A binder for this site on an actinomycete response regulatory domain-containing protein faced several kinds of chemistry at once: two tryptophans, a glycine-rich turn with accessible backbone groups, and a helix bearing both charges. The candidate was a helical minibinder of 69 residues. All structures and changes in binding described here came from computation, and none from measurement.

Target sequence: MYIGPSALDVTDRLGMERSRERHESDANRFSADPNPQRPERFGRSIRLVTASLRILVYSSNINTRTDVTSAIGPHPTPLLPTFEYIEVASRPMVVHHLDAGGIDLAILDGEAAPAGGMGVAKELKDEISNCPPLVVLMGRPDDAWLADWSGAEAAVPHPIDPFVLTRAVVDLLRN

Starting binder sequence: MSSEEVRRLLRSFRRLIESYERGPGGRNPPSLEEVERVMREFRRNADLLPKSTANEIEYALRYYRRRLQ

Predicted complex (target, then binder):
């Protein structure tokens, strides 16, 4: 089971969120960083629009990251490109990748420590311009209100059900 | 008994969230002192909650305290 962004207590709170000053920080993502803007001199791959989708997976627990990537797999549907997983174990690395850009969706583990994935999601929604869709993993279904608070577009409870998680991710990537 | 205490604790936290998130139109946004009071009450009772839930609430309270400073 996953929880989408509609119907719950969320609507009362989401309508009141107006903090958008963080937009200015993102404008600097197009400055002279050699990785994303220089196809002519790069030792890096040129990323095509139809190449892989980059899915960030955040948990301090490697078993959780493995459970997530195994549940979805490298190509869950022929209707999307293949997935490239970027696994991170800490909040600073989540922020680093989202600031750099090129992440199509992030999965954030609510059981992660010391920074839980729902708190990280809240911070990202408040501070990252053009934040990609976020999926949070709940430690238990009764934490749905925390997932709603986080602003994540979907919430999936532990233990990971491959169908539930894959559906939530695919739906967000297809709109 | 402990179920009621948990519900009371969560109501305090939810009221704080509502006050903060409704802030631009709110007549009475939370003060730093109110956030710190709720944080102390929560820390005294955090063992009544599942570990990951308690961790997320602690993070949220610190997030709001930081933004009010």
């Amino acid at each position: 089971m996953y929880i989408g962004p509609s119907a719950l207590d969320v609507t009362d709170r989401l309508g009141m969120e107006r903090s958008r000053e963080r937009h200015e920080s993102d404008a600097n993502r197009f400055s002279a960083d050699p990785n994303p803007q220089r196809p002519e001199r790069f030792g890096r791959s040129i990323r095509l629009v139809t190449a892989s989708l980059r899915i960030l997976v955040y948990s301090s627990n490697i078993n959780t990251r493995t459970d997530v990537t195994s549940a979805i797999g490298p190509h869950p549907t022929p209707l999307l490109p293949t997935f490239e997983y970027i696994e991170v174990a800490s909040r600073p690395m989540v922020v680093h990748h989202l600031d750099a850009g090129g992440i199509d969706l992030a999965i954030l583990d609510g059981e992660a420590a010391p920074a839980g994935g729902m708190g990280v999601a809240k911070e990202l929604k408040d501070e990252i311009s053009n934040c990609p869709p976020l999926v949070v993993l709940m430690g238990r279904p009764d934490d749905a209100w925390l997932a709603d608070w986080s602003g994540a577009e979907a919430a999936v409870p532990h233990p990971i059900d491959p169908f539930v998680l894959t559906r939530a991710v695919v739906d967000l990537l297809r709109n | 008994m402990s179920s009621e205490e948990v519900r009371r604790l969560l109501r305090s936290f939810r009221r704080l969230i509502e006050s903060y998130e409704r802030g631009p139109g709110g007549r009475n946004p939370p003060s730093l002192e109110e956030v710190e009071r709720v944080m102390r009450e929560f820390r005294r009772n955090a063992d009544l909650l599942p570990k990951s839930t308690a961790n997320e609430i602690e993070y949220a309270l610190r997030y709001y305290r930081r933004r009010l400073q």

The binder's first helix lay against target Trp145 and Trp149. Its third helix ran from target Arg140 and Asp143, past the turn around Gly116 to Gly119, to the charged group of Lys122, Glu123, Asp126 and Glu127. Each mutant was made from, and compared with, the parent sequence, meaning the best design up to that point.

The first mutant carried glutamine in place of Arg14, a first-helix residue that rested on target Trp145. Predicted affinity fell sharply, and no reliable binding arrangement emerged, so the mutant was discarded. Arginine can interact favorably with an aromatic ring, but without a dependable structure the cause remained uncertain.

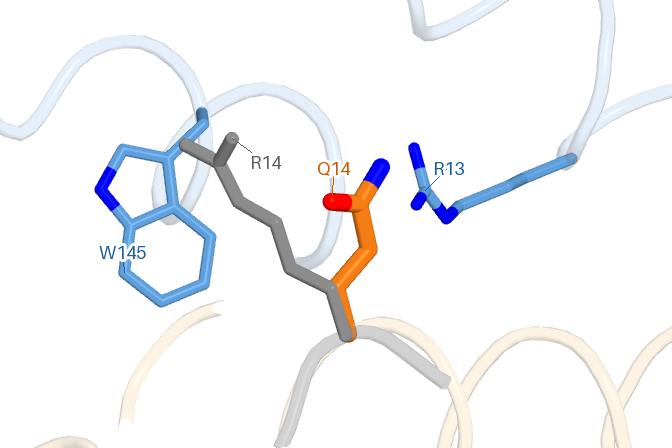
Glutamine (orange) in place of binder Arg14 (gray), overlaid on the parent's pose, with target Arg13 and Trp145 in blue. In every panel, a dashed line is a polar contact in that particular model; the text goes by what most predictions agree on, which may be fewer bonds.

Next came leucine in place of Tyr63, which lay on the third helix against target Lys122, Glu123 and Asp126 and hydrogen-bonded to Asp126. The predicted effect was positive, and this became the parent sequence. Leucine only grazed Lys122, but binder Arg66 gained a salt bridge to target Glu123, and binder Arg67 one to Asp126. Removing the ring may have given these arginines better access to the acids.

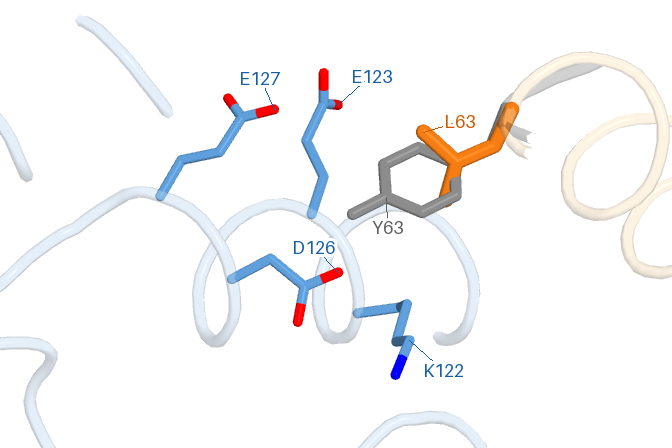
Leucine in place of binder Tyr63, beside target Lys122, Glu123, Asp126 and Glu127.

A triple mutant had glutamate in place of Phe13, isoleucine in place of Asn55 and histidine in place of Glu56. Phe13 had touched target Trp145, while Asn55 had hydrogen-bonded to the target backbone at Ala112 and Pro114, and Glu56 at Gly117, Met118 and Gly119. The predicted effect was strongly negative, and the binder could not be placed with confidence. A charge against tryptophan or the loss of backbone bonds could have been responsible, but their effects were inseparable.

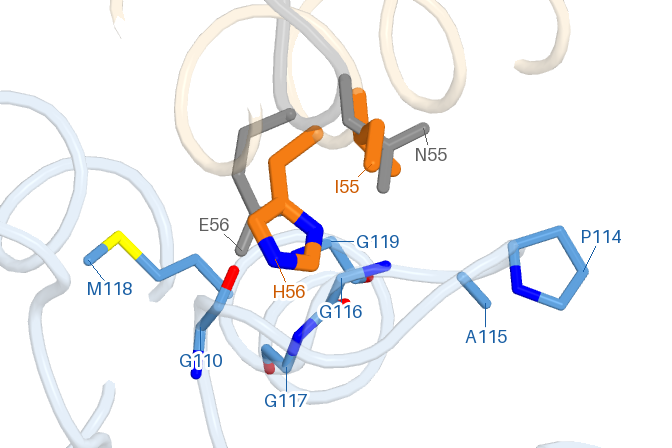
Histidine in place of binder Glu56 and isoleucine in place of Asn55, overlaid on the parent's pose near target Gly110 and Pro114 to Gly119.

Glutamine in place of Arg14 then returned, joined by asparagine in place of Glu56 and valine in place of Tyr59. Arg14 had met target Trp145, Glu56 had bonded to the turn, and Tyr59 had touched target Gly119 and hydrogen-bonded to Glu123. Predicted affinity rose, and all three mutations were carried forward.

Binder Gln14 still rested on Trp145, and Val59 fitted against target Ala115 and Gly119. Asn56 kept the backbone bonds and added one to target Gly110. An amide both donates and accepts hydrogen bonds, whereas a carboxylate only accepts them, so asparagine plausibly suited the turn better. No single mutation could be credited, however, and the contacts did not explain why Gln14 was now tolerated.

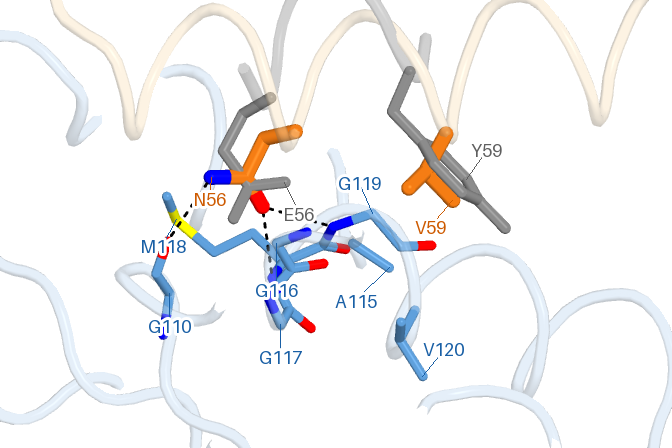
Asparagine in place of binder Glu56 and valine in place of Tyr59, with target Gly110 and Ala115 to Val120.

Lysine in place of Arg67 altered a residue near the end of the third helix that formed a salt bridge with target Glu127. Predicted affinity was essentially unchanged, and the parent sequence stood. The lysine only brushed Asp126 and Glu127, suggesting that this particular bridge was dispensable.

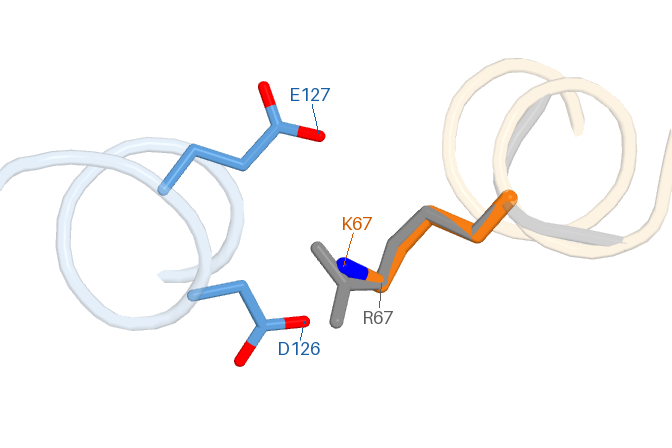
Lysine in place of binder Arg67, near target Asp126 and Glu127.

Another mutant combined tyrosine in place of Leu10, asparagine in place of Ala60 and alanine in place of Leu63. On the target, Leu10 had grazed Trp145, Ala60 had sat against Trp149, and Leu63 had touched Lys122 and Glu123. A large fall in predicted affinity followed, with no trustworthy model of the complex. Crowding at the tryptophans and lost packing on the charged helix were both possible causes.

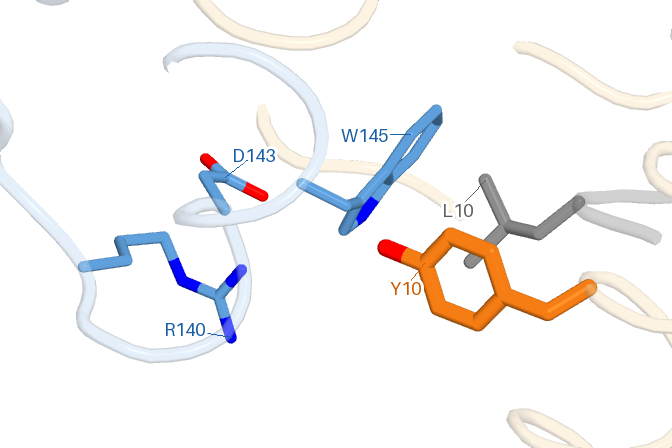
Tyrosine in place of binder Leu10, overlaid on the parent's pose beside target Arg140, Asp143 and Trp145.

Aspartate in place of Glu18 was tried with lysine in place of both Leu63 and Arg67. Glu18 had no lasting target contact, Leu63 lay on target Lys122 and Glu123, and Arg67 paired with Glu127. The predicted effect was negative. Binder Lys63 kept the packing and formed a salt bridge with target Asp126, while Lys67 scarcely reached Glu127. An exposed salt bridge may not repay the cost of displacing water, although the loss could not be assigned to one mutation.

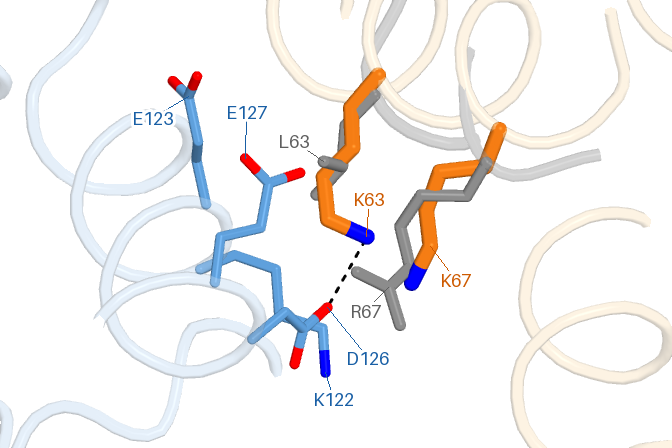
Lysines in place of binder Leu63 and Arg67, facing target Lys122, Glu123, Asp126 and Glu127.

The next mutant paired glycine in place of Ala60, which touched target Trp149, with lysine in place of Arg67, the partner of target Glu127. Predicted affinity rose, and both mutations entered the parent sequence. Gly60 hardly met Trp149, but binder Phe13 now reached that ring, and Lys67 bridged to target Asp126. Since the lysine alone had been neutral, the glycine probably mattered, by itself or in combination, perhaps by making room for closer aromatic packing.

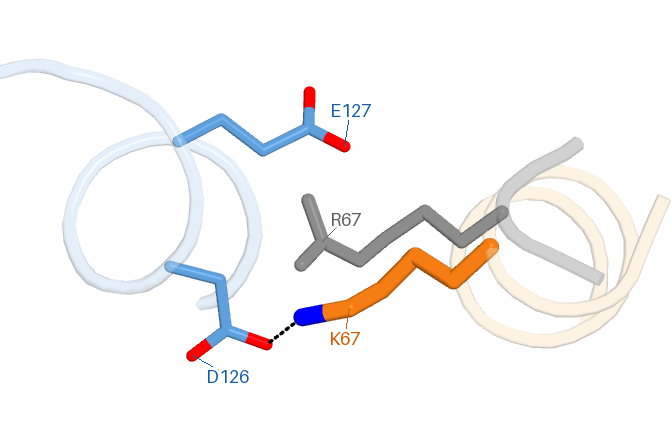
Lysine in place of binder Arg67 in the double mutant, with target Asp126 and Glu127.

Aspartate in place of Lys67 reversed the charge that paired with target Asp126. The predicted effect was large and negative, and no convincing complex was found. Repulsion from target Asp126 and Glu127 was the likely reason, consistent with the tolerance of either arginine or lysine here.

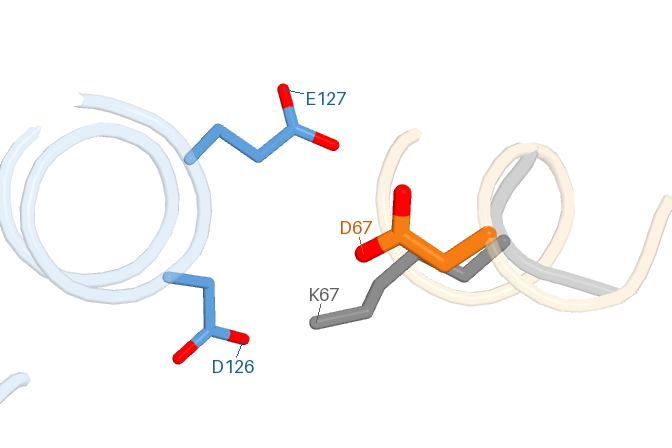
Aspartate in place of binder Lys67, overlaid on the parent's pose near target Asp126 and Glu127.

Glutamine in place of Arg7 changed a first-helix residue with no persistent target contact. Predicted affinity held level, and the mutation was not kept. Binder Leu63 picked up a contact with target Asp126, but the glutamine stayed clear of the interface, which probably explained the indifference.

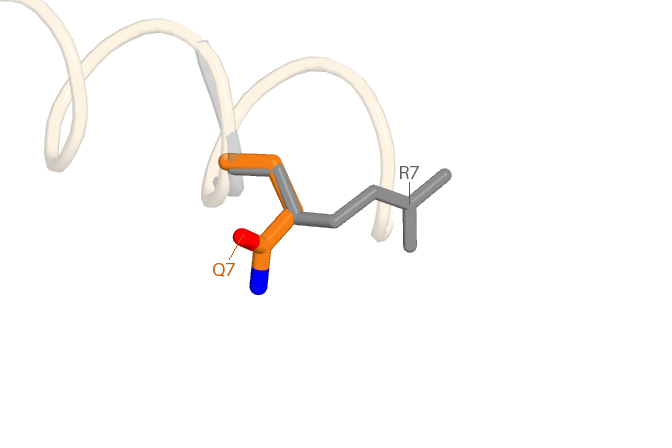
Glutamine in place of binder Arg7, with no target residue near enough to draw.

Aspartate in place of Glu21 was combined with arginine in place of Pro24. Glu21, on the first helix, bridged to target Lys122 while lying near the like charge of Asp126; Pro24 sat in a loop without a regular partner. The predicted effect was neutral, leaving the parent sequence in place. Asp21 only skimmed Lys122, and Arg24 brought a positive charge near it, so the original bridge seemed to contribute little.

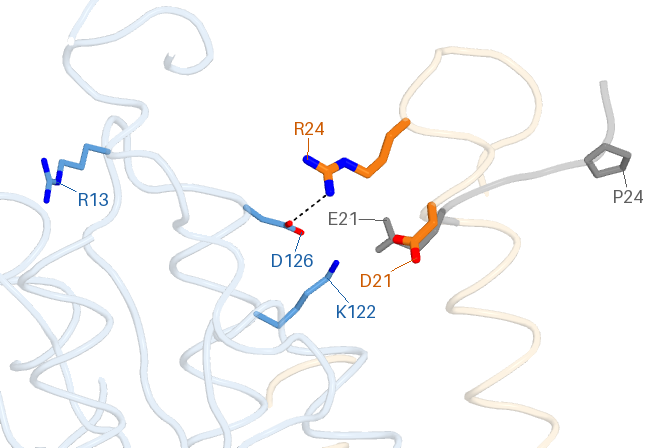
Aspartate in place of binder Glu21 and arginine in place of Pro24, with target Arg13, Lys122 and Asp126.

A further mutant had tyrosine in place of Glu21, the partner of target Lys122, and asparagine in place of Val59, which covered target Ala115 and Gly119. Predicted affinity fell steeply. Tyr21 hydrogen-bonded to Lys122, and Asn59 kept valine's contacts while bonding to the backbone of target Gly116. However, binder Asn55 lost its own backbone bond to Gly116, and binder Thr53 its bond to target Arg140. The new amide may have disturbed the fit along the turn, though the tyrosine could also have contributed.

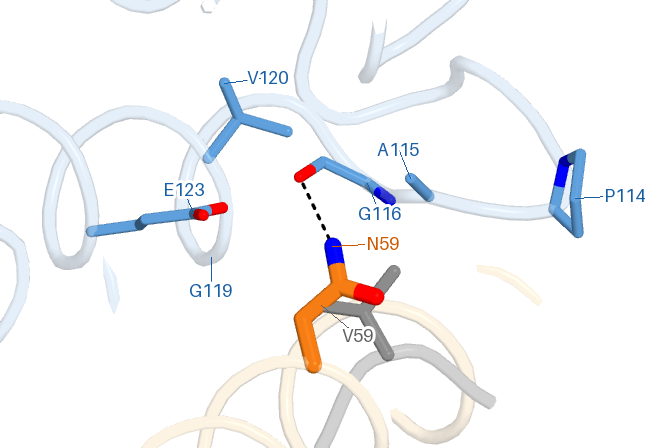
Asparagine in place of binder Val59, among target Pro114, Ala115, Gly116, Gly119, Val120 and Glu123.

Aspartate in place of Glu21 was then tested alone, shortening the side chain that paired with target Lys122. There was no appreciable change in predicted affinity, and glutamate was retained. Aspartate kept both the bridge and the proximity to target Asp126, apparently preserving the electrostatic balance.

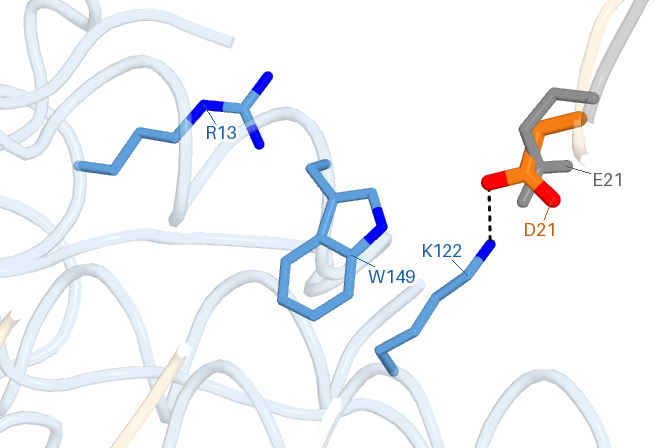
Aspartate in place of binder Glu21, near target Arg13, Lys122 and Trp149.

Glutamate in place of Arg22, a loop residue without a stable target contact, accompanied alanine in place of Leu63, which spanned target Lys122, Glu123 and Glu127. The predicted effect was strongly negative. Glu22 found no partner, and Ala63 reached only Glu123. Among other shifts, target Trp149 exchanged its hydrogen bond with binder Tyr64 for one with Glu21. Alanine was perhaps too small to support the helix, although the added negative charge might also have disfavored this acidic site.

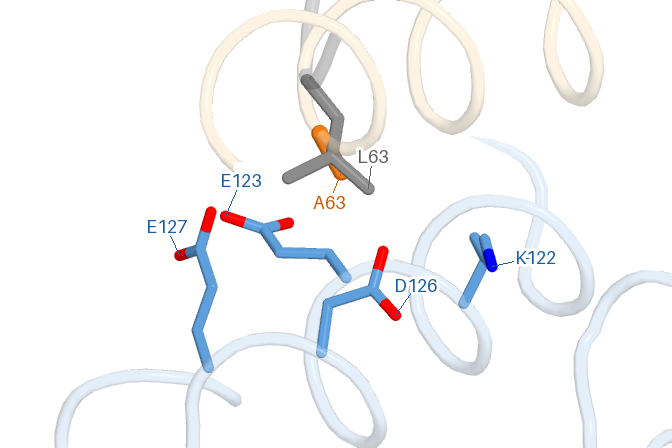
Alanine in place of binder Leu63, opposite target Lys122, Glu123, Asp126 and Glu127.

Three basic residues, none in sustained contact with the target, were changed together: alanine in place of Arg11, glycine in place of Arg27 and glutamate in place of Lys51. Predicted affinity stayed about the same, as did the parent sequence's standing. The replacements, in the first helix, a loop and the third helix respectively, also remained off the interface, suggesting that these charges were not needed.

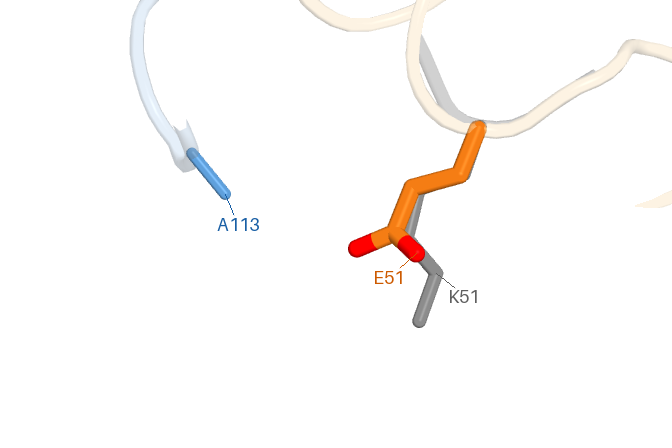
Glutamate in place of binder Lys51, near target Ala113.

Tyrosine in place of Leu63 restored the original residue where leucine touched target Lys122, Glu123 and Glu127. The predicted effect was negligible, so leucine stayed. Tyrosine hydrogen-bonded to target Asp126 and Glu127, but binder Arg66 lost its bridge to Glu127. These changes may have cancelled, and leucine's earlier advantage seemed to depend on its neighbors.

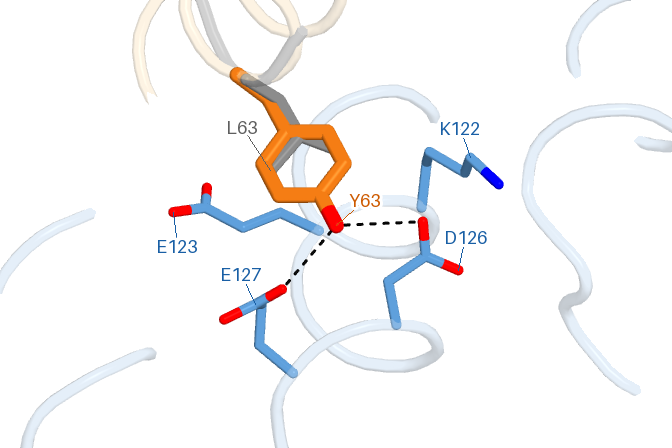
Tyrosine in place of binder Leu63, beside target Lys122, Glu123, Asp126 and Glu127.

Proline in place of Glu4 and alanine in place of Arg11, both in the first helix, were tried with arginine in place of Pro24 in the loop. None of the old residues had consistently touched the target. Predicted affinity hardly moved, and the mutations were not adopted. Pro4 and Ala11 stayed out of contact, while binder Arg24 bridged to target Asp126 and binder Lys67 to target Glu127. Once again, extra surface salt bridges appeared to offer little.

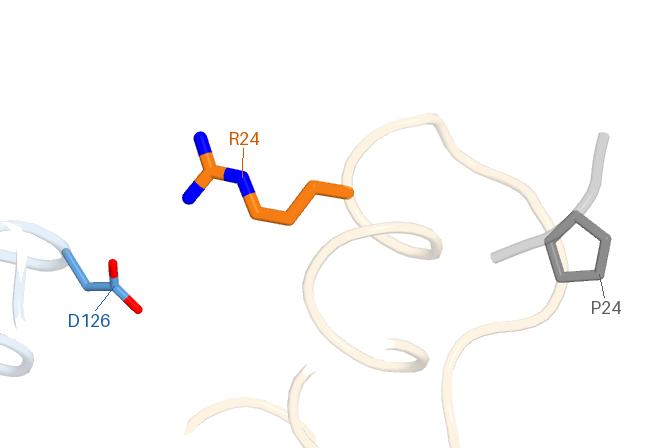
Arginine in place of binder Pro24 near target Asp126, with the parent overlaid on the mutant's pose.

The best design overall was therefore the mutant that introduced Gly60 and Lys67, which also inherited Gln14, Asn56, Val59 and Leu63. Its predicted affinity was far above that of the starting binder, and its interface was modelled with confidence.

Final binder sequence: MSSEEVRRLLRSFQRLIESYERGPGGRNPPSLEEVERVMREFRRNADLLPKSTANNIEVGLRLYRRKLQ

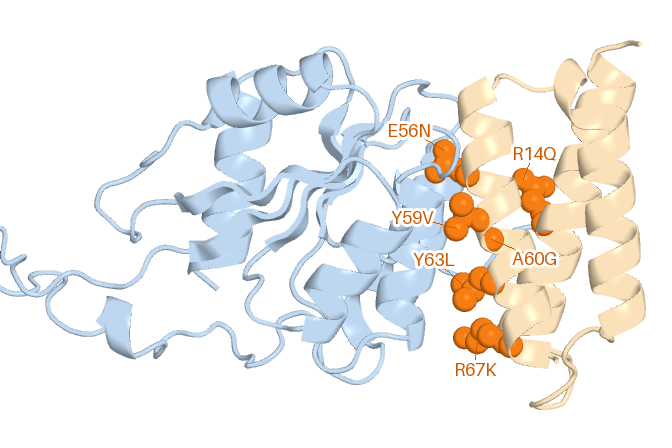
The final complex, with the target pale blue, the binder pale orange and side chains that differ from the start as orange spheres.

Taken together, the predictions favored a binder whose third helix carried most of the interface. Along the target's turn they favored a side chain able to hydrogen-bond to backbone at binder position 56 and a compact nonpolar one at 59, although asparagine and valine arrived there together. Binder Asn55 supported this region, and Thr53 bonded to target Arg140 and Asp143. The target's tryptophans were met by binder Phe13, Gln14, Ile17 and Tyr64, with a very small residue at 60. Opposite the charged helix, the preference was for a bulky uncharged residue at 63, either leucine or tyrosine, and a positive one at 67 alongside Arg66. Either acid served at 21.

The clearest thing to avoid was a negative charge at binder position 67. Alanine or lysine at 63, asparagine at 59 or 60, and the joint replacement of Phe13, Asn55 and Glu56 were also associated with lower predicted affinity, but only in mutants with several changes. Additional salt bridges or hydrogen bonds did not reliably raise predicted affinity, particularly when existing contacts were lost in exchange.